# Mutating an antibody Fv against a bacterial DUF4160 protein

Target, a bacterial DUF4160 domain-containing protein: MPAITRFRGLNIGIYTADHRPAHVHVEGAGLLIVFYLNCWTGPVAIRESYGANSKTEKQVANFLNENLQLLCTAWENFHGDPT

Starting Fv: VH: QVQLVQSGAEVKKPGSSVKVSCKASGGTSSNYLVGWVRQAPGQGLEWVGSVIPSKGITNYARKFQGRVTITADKSSNIAYMELTSLRFEDTAVYYCARSTGPGDPYGGGGGYIDFDVWGQGTTVTVSS VL: QSALTQPPSASGSPGQSVTISCTGTYNDIGETNAVSWYQQHAGKVPKLMIFEVSIRASGVPDRFSGSKSGNTASLTVSGLQAEDEADYYCSSFDVEEKELVFGGGTKLTVL

Predicted complex (target, then binder):
Amino acid sequence: MPAITRFRGLNIGIYTADHRPAHVHVEGAGLLIVFYLNCWTGPVAIRESYGANSKTEKQVANFLNENLQLLCTAWENFHGDPT
Amino acid sequence: QVQLVQSGAEVKKPGSSVKVSCKASGGTSSNYLVGWVRQAPGQGLEWVGSVIPSKGITNYARKFQGRVTITADKSSNIAYMELTSLRFEDTAVYYCARSTGPGDPYGGGGGYIDFDVWGQGTTVTVSS
Amino acid sequence: QSALTQPPSASGSPGQSVTISCTGTYNDIGETNAVSWYQQHAGKVPKLMIFEVSIRASGVPDRFSGSKSGNTASLTVSGLQAEDEADYYCSSFDVEEKELVFGGGTKLTVL
Repeated sequence: MPAITRFRGLNIGIYTADHRPAHVHVEGAGLLIVFYLNCWTGPVAIRESYGANSKTEKQVANFLNENLQLLCTAWENFHGDPT
Repeated sequence: QVQLVQSGAEVKKPGSSVKVSCKASGGTSSNYLVGWVRQAPGQGLEWVGSVIPSKGITNYARKFQGRVTITADKSSNIAYMELTSLRFEDTAVYYCARSTGPGDPYGGGGGYIDFDVWGQGTTVTVSS
Repeated sequence: QSALTQPPSASGSPGQSVTISCTGTYNDIGETNAVSWYQQHAGKVPKLMIFEVSIRASGVPDRFSGSKSGNTASLTVSGLQAEDEADYYCSSFDVEEKELVFGGGTKLTVL
């Protein structure tokens, strides 16, 4: 999984063998979260979450929302139409 | 590609414990979830819990918290489910299951809980 | 509590269409598209038919389709065949409780 960006040591990436709708995988520090991007307007939403508490989920979601243009553009470059 | 083989049938007394194993062969994904799902005779599917072996993350259904322990040995590709304080209603077939995982070049990018690979099941009978 | 609600049975004649519903809450089917459908023939292990609401698993005929609206997911089996007689289970992820949940199952009879 190529990392697109990082947040507090967590890798945020997109798998090249993946499916729509647009989503990112957040991995590291004993956690694994999958967020739908809801491109291009957001807000991001949790698909699945493992090993993270609600505070961490919210902090990651806020970071993803702040970087939504970057993440949606990255998805589009790998998979085309992010919807 | 991935095959799951479970340990054999068990007959247990009320109050005892059972430990079921699930060995994976094949597959290339490092980020997969092993789920444990049971089915009592004539009943539906019921999730017991899961482990993500690469992260050591476990989740247990609230109904089983305090009685279930799910573990994995990454080096041998074996996952285990142990259920304690067995009751008559714990009589069921216990399945392990997993997806081929995200990023698998053959699997098409499924999620962690899209179980397209199932073990053959392990019958646990609780009888006095 | 967190179980998904399915009708206990459904039936149709060969060649007809049948729709099986799966109703949850905002915290599972409403919020996430991690919705799957499993087929189980008597005495067999479950088989994944649909994942991500509407994506057919490898080898599943296109007469099986999935959708959702609000907190309800649906499996539609068109062109019913005798081999479609089985139990069908939906599943989803409860985003708040962080648990996998199954529906109670639907026995599909082909008349």

The site spans target strands carrying H23, H25, E27, L32, V34, Y36 and I46 through Y50, flanked by loop residues Y15 and H19 to P21. Numbering is sequential along each chain. Structures and binding effects here are model predictions, and experiments might show otherwise. Each design is built on and compared with the reference, the best design so far.

## Heavy-chain T58I/G110M

Mutant: T58I/G110M; predicted classification: strongly affinity-reducing. T58 in CDR-H2 has no steady contact, and G110 in CDR-H3 only grazes target H19 and R47. The mutant cannot be placed reliably on the target, so contacts offer no explanation. The starting Fv remains the reference.

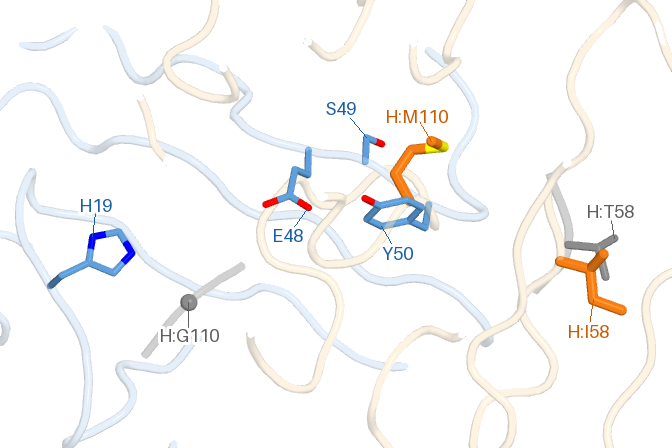
Heavy-chain T58I/G110M overlaid on the earlier pose near target H19, E48, S49 and Y50, with old side chains gray, new ones orange and target residues blue. In every panel, a dashed line is a polar contact in that particular model; the description keeps to bonds found in a majority of the models.

## Heavy-chain T100Y/G110M/I113S

Result for T100Y/G110M/I113S. Predicted outcome: gain of affinity. In CDR-H3, S113 hydrogen-bonds to target Y50, which isoleucine only brushed, so a small hydroxyl may suit this spot. Y100 makes no steady contact, and M110 grazes target R47. Its presence here suggests that the previous loss involves T58I. All three mutations enter the reference.

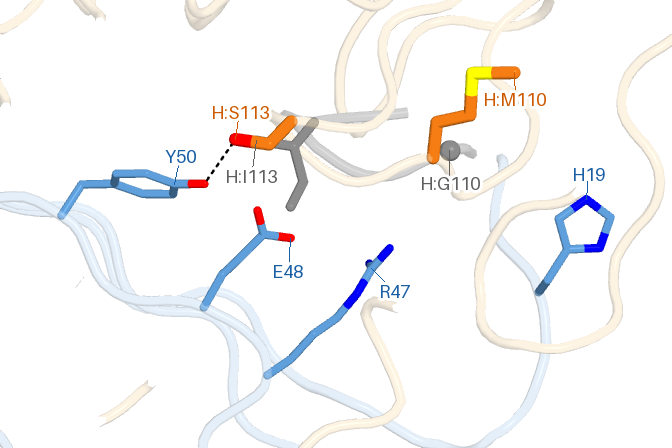
Heavy-chain I113S and G110M with target H19, R47, E48 and Y50.

## Heavy-chain G109A, light-chain T32E

Entry for G109A/T32E; relative to the reference, predicted binding deteriorates. Heavy-chain A109 gains packing on target H19. In CDR-L1, however, E32 loses threonine's packing on target R47 and its hydrogen bond to that backbone, a plausible cost. The reference stands.

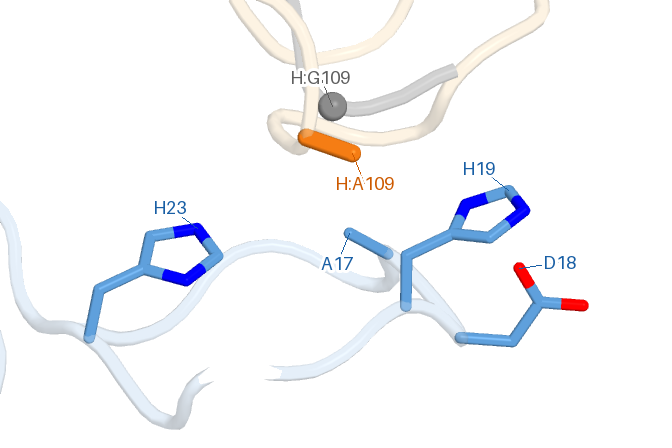
Heavy-chain G109A with target A17, D18, H19 and H23.

## Heavy-chain M110F/G111I, light-chain T32Q

Mutant: M110F/G111I/T32Q; predicted classification: affinity-reducing. Light-chain Q32 adds hydrogen bonds to target Y36 and the I46 backbone. Heavy-chain I111 packs on target R47, while F110 only skims target H19. Heavy-chain Y112 and S113 lose their bonds to target E48 and Y50, so the added bulk may displace CDR-H3.

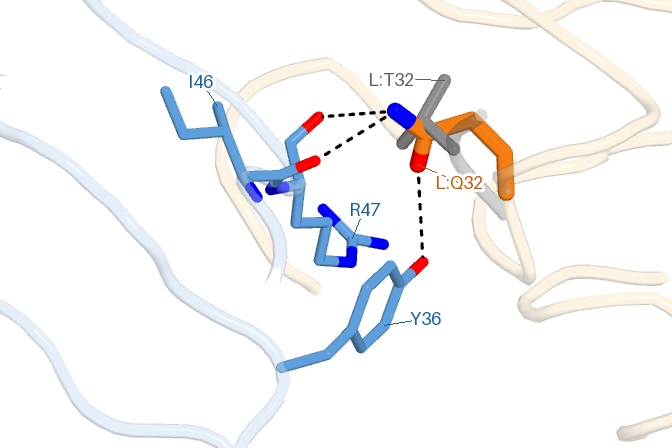
Light-chain T32Q with target Y36, I46 and R47.

## Heavy-chain Y112I, light-chain E52Y

Result for Y112I/E52Y. Predicted outcome: large loss of affinity. Heavy-chain I112 keeps tyrosine's backbone bond to target E48 but no longer packs on V34 or E48. In CDR-L2, Y52 rests on target H23 and R47, giving up glutamate's salt bridge to R47 and hydrogen bond to Y36. Either loss could be responsible.

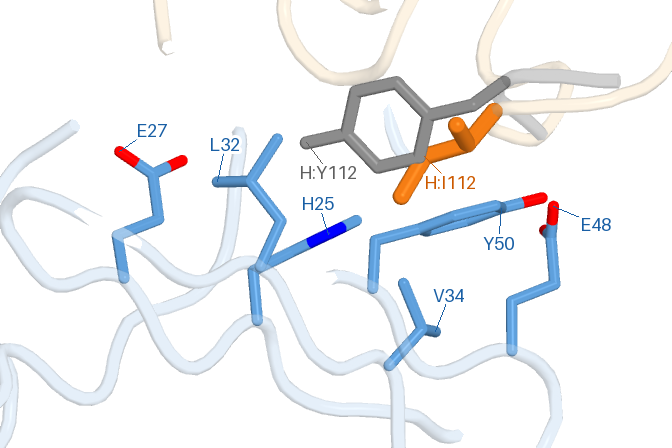
Heavy-chain Y112I with target H25, E27, L32, V34, E48 and Y50.

## Heavy-chain P102I/G103L/G109S

Entry for P102I/G103L/G109S; predicted binding falls below the reference. P102 lies against the rings of target Y15 and H25, whereas neither I102 nor L103 holds a contact. S109 gains packing on target H19. Replacing a proline and two glycines may also reshape CDR-H3.

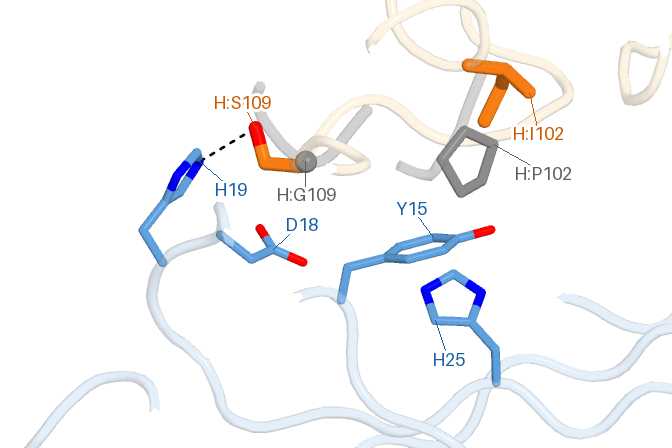
Heavy-chain G109S and P102I with target Y15, D18, H19 and H25.

## Heavy-chain N31H/I57V/D114R

Mutant: N31H/I57V/D114R; predicted classification: affinity-reducing. In CDR-H1, H31 loses asparagine's hydrogen bond to target E27. In CDR-H2, the shorter V57 loses target L31 and G51. The charge reversal at CDR-H3 position 114 removes a salt bridge to target R47. Each could contribute.

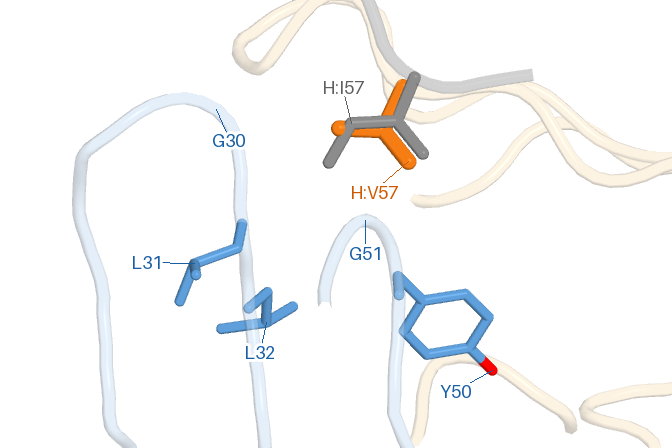
Heavy-chain I57V with target G30, L31, L32, Y50 and G51.

## Heavy-chain Y106D, light-chain E31A

Result for Y106D/E31A. Predicted outcome: gain of affinity. Heavy-chain position 106 has no steady contact before or after, and light-chain position 31 still only brushes target I46. Light-chain E52 picks up packing on target H19, but contacts explain little here. Both mutations join the reference.

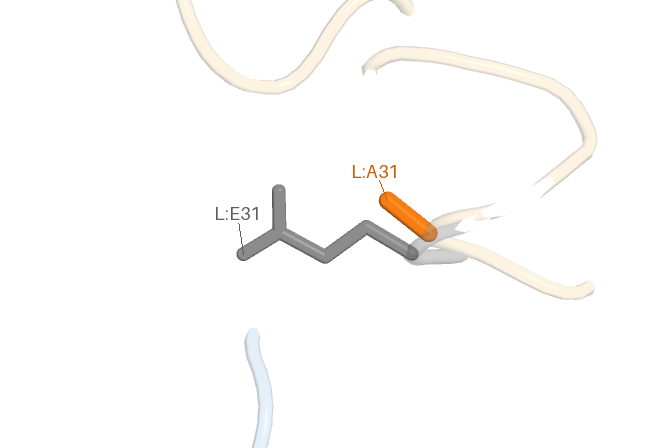
Light-chain E31A, with no target residue near enough to draw.

## Heavy-chain L33W/N59H, light-chain A34L

Entry for L33W/N59H/A34L; relative to the reference, predicted binding deteriorates sharply. Each new residue adds packing: heavy-chain W33 on target L32, heavy-chain H59 on target Y50, and light-chain L34 on target E48. Yet heavy-chain I52 loses target L32 and Y50, suggesting that larger side chains crowd out existing contacts.

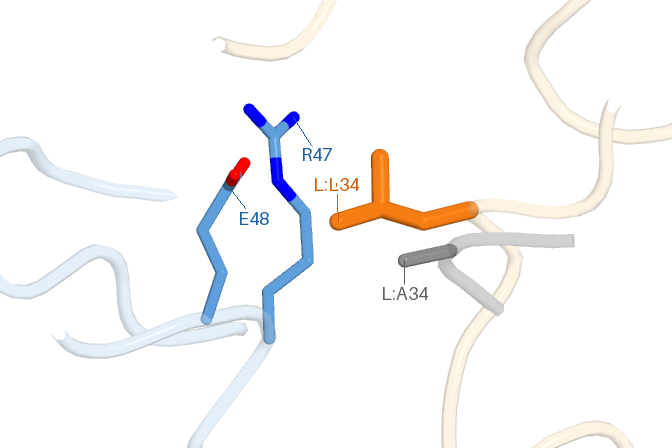
Light-chain A34L with target R47 and E48.

## Heavy-chain S99N/G108P

Mutant: S99N/G108P; predicted classification: affinity-enhancing. Position 99 still has no steady contact. P108 takes over a backbone hydrogen bond to target H19 from heavy-chain G109, and heavy-chain M110 gains packing on target P21 and H23. Proline may stiffen this glycine-rich loop in a useful shape. Both mutations are carried forward.

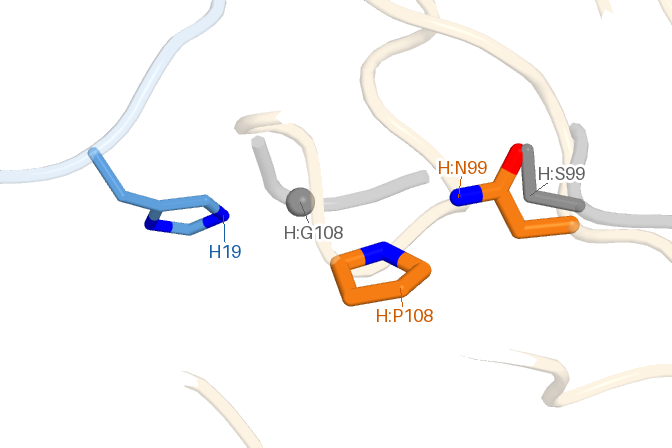
Heavy-chain G108P and S99N with target H19.

## Heavy-chain I52P/P108G/M110G

Result for I52P/P108G/M110G. Predicted outcome: large loss of affinity. The return to glycine removes the position 108 bond to target H19 and all of methionine's packing on H19, P21, H23 and R47. In CDR-H2, P52 loses isoleucine's hold on target L32 and Y50. Two patches probably weaken together.

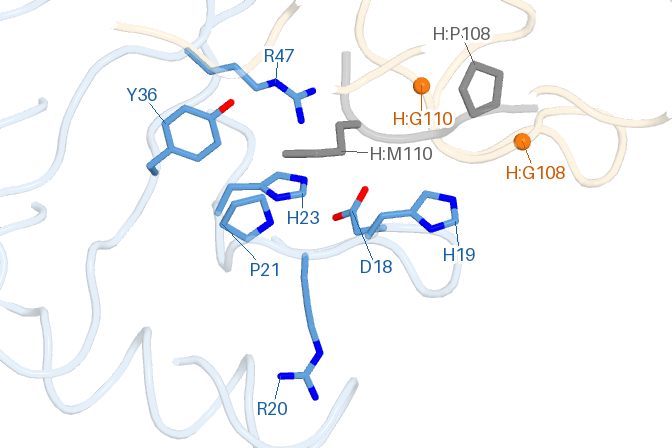
Heavy-chain M110G and P108G with target H19, P21, H23 and R47.

## Heavy-chain L33I/S113G

Entry for L33I/S113G; predicted binding drops far below the reference. I33, branched closer to the backbone, misses leucine's contact with target Y50. S113 in the current reference bonds to target E48 through both side chain and backbone, and glycine keeps neither bond. Small size alone seems insufficient there.

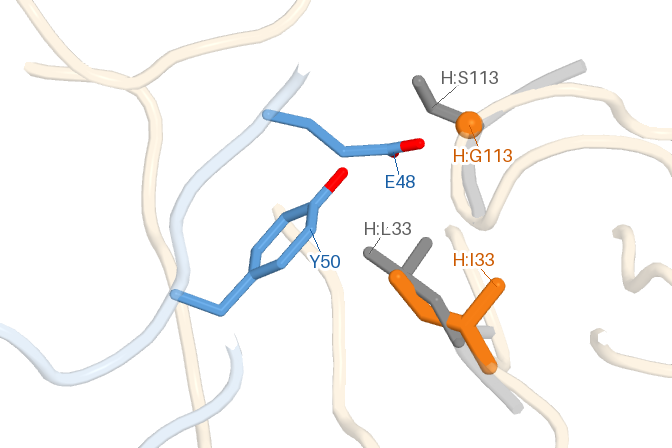
Heavy-chain S113G and L33I with target E48 and Y50.

## Heavy-chain I57N/G111L, light-chain F93I

Mutant: I57N/G111L/F93I; predicted classification: strongly affinity-reducing. Heavy-chain N57 bonds to the target G30 backbone but loses L31 and G51. In CDR-L3, I93 loses the ring's packing on target S49 and Y50. Heavy-chain L111 reaches target R47, while P108 and M110 shed contacts, again suggesting loop displacement.

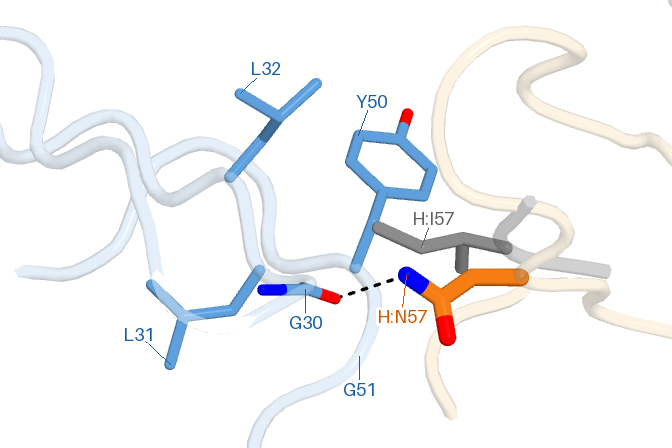
Heavy-chain I57N with target G30, L31, L32, Y50 and G51.

## Light-chain N33L/E52M

Result for N33L/E52M. Predicted outcome: large loss of affinity. L33 packs on target P21 and Y36 but loses asparagine's backbone bond to Y36. M52 touches target R47 without glutamate's salt bridge or bond to Y36. Hydrophobic packing appears a poor substitute for this polar network.

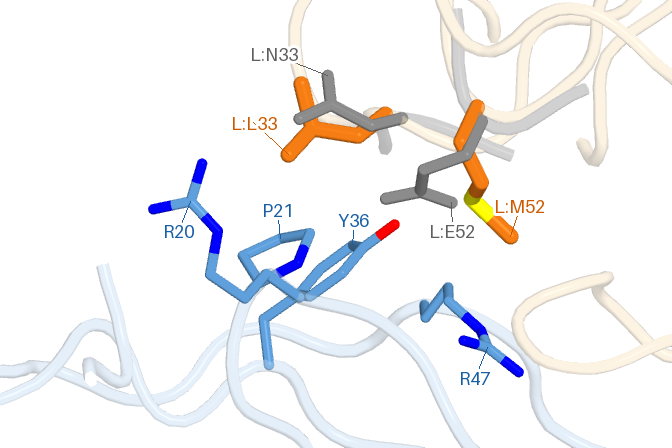
Light-chain E52M and N33L with target R20, P21, Y36 and R47.

## Light-chain N33S/F93Y

Entry for N33S/F93Y; relative to the reference, predicted binding is essentially unchanged. S33 preserves the backbone bond to target Y36. Y93 keeps a ring against target E48 and Y50 and bonds to the S49 backbone, while light-chain T32 loses its bond to target R47. Gains and losses may cancel, and the reference stays.

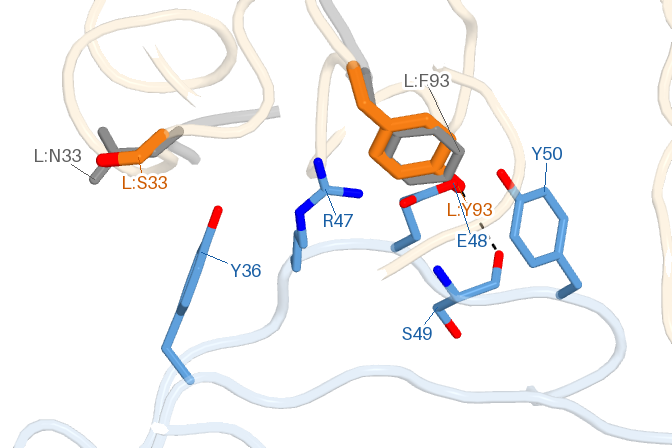
Light-chain F93Y and N33S with target Y36, R47, E48, S49 and Y50.

## Heavy-chain I57V/G111L, light-chain A31T

Mutant: I57V/G111L/A31T; predicted classification: strongly affinity-reducing. Heavy-chain V57 loses target L31, and light-chain T31 has no steady contact. Heavy-chain L111 again packs on target R47 as P108 loses its bond to target H19. Filling position 111 may cost more than it adds.

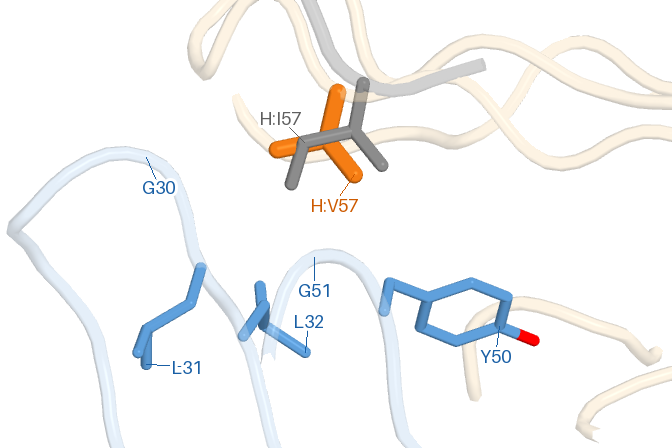
Heavy-chain I57V with target G30, L31, L32, Y50 and G51.

## Heavy-chain P105V/G111K, light-chain N33Y

Result for P105V/G111K/N33Y. Predicted outcome: loss of affinity. Light-chain Y33 keeps the backbone bond to target Y36 and adds packing on P21 and Y36. Heavy-chain V105 and K111 make no firm contacts, while P102 loses target H25 and P108 loses target H19. The cost may lie in the shape of CDR-H3.

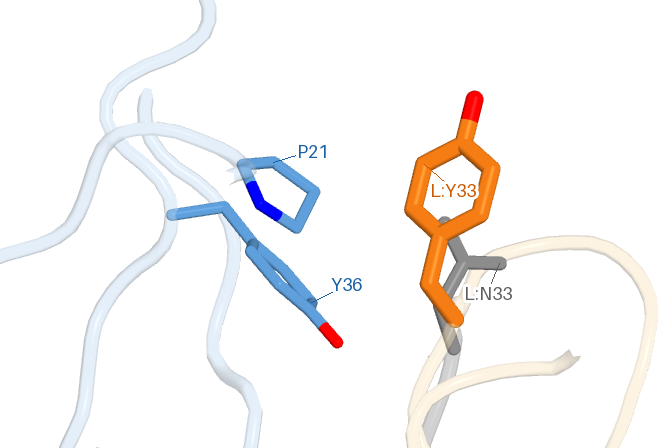
Light-chain N33Y with target P21 and Y36.

## Heavy-chain P102R, light-chain I55Q

Entry for P102R/I55Q; relative to the reference, predicted binding deteriorates. Heavy-chain R102 keeps target Y15 but loses H25, and heavy-chain N31 loses its bond to target E27. Light-chain position 55 is marginal either way, making the proline's removal the likelier cause.

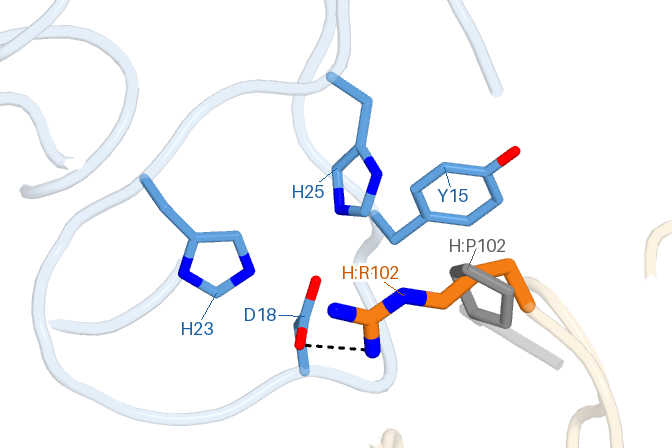
Heavy-chain P102R with target Y15, D18, H23 and H25.

## The final design and what the target favors

The best design carries heavy-chain S99N/T100Y/Y106D/G108P/G110M/I113S and light-chain E31A. It has a confidently modelled interface and is predicted to bind far better than the starting Fv.

Final Fv: VH: QVQLVQSGAEVKKPGSSVKVSCKASGGTSSNYLVGWVRQAPGQGLEWVGSVIPSKGITNYARKFQGRVTITADKSSNIAYMELTSLRFEDTAVYYCARNYGPGDPDGPGMGYSDFDVWGQGTTVTVSS VL: QSALTQPPSASGSPGQSVTISCTGTYNDIGATNAVSWYQQHAGKVPKLMIFEVSIRASGVPDRFSGSKSGNTASLTVSGLQAEDEADYYCSSFDVEEKELVFGGGTKLTVL

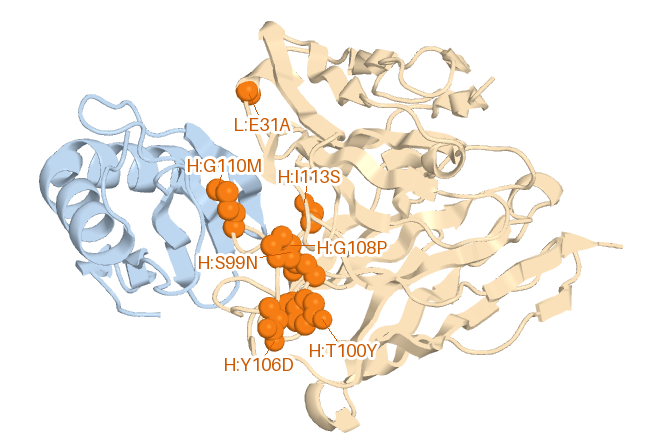
The whole final complex, with the target pale blue, the binder pale orange and side chains that differ from the start as orange spheres.

Because mutations come in groups, preferences at single positions are inferences. The predictions favor closely fitted hydrophobic side chains around target L32 and Y50: heavy-chain L33, I52, I57 and Y112, with phenylalanine or tyrosine at light-chain 93.

Around target Y36, R47 and E48 they favor polar partners. Light-chain E52 and heavy-chain D114 supply negative charge to R47, light-chain T32 bonds to its backbone, and heavy-chain S113 offers a hydroxyl to E48. Light-chain 33 accepts asparagine or serine, both bonding to Y36 through the backbone. At target E27, heavy-chain N31 and K55 provide a hydrogen bond and a salt bridge.

In CDR-H3, the predictions favor P102 against target Y15 and H25, P108 beside H19, a flexible M110 over P21 and H23, and glycine at 109 and 111. They disfavor removing the acidic partners of target R47, shortening heavy-chain I57, and adding bulk that makes new contacts at the expense of established ones.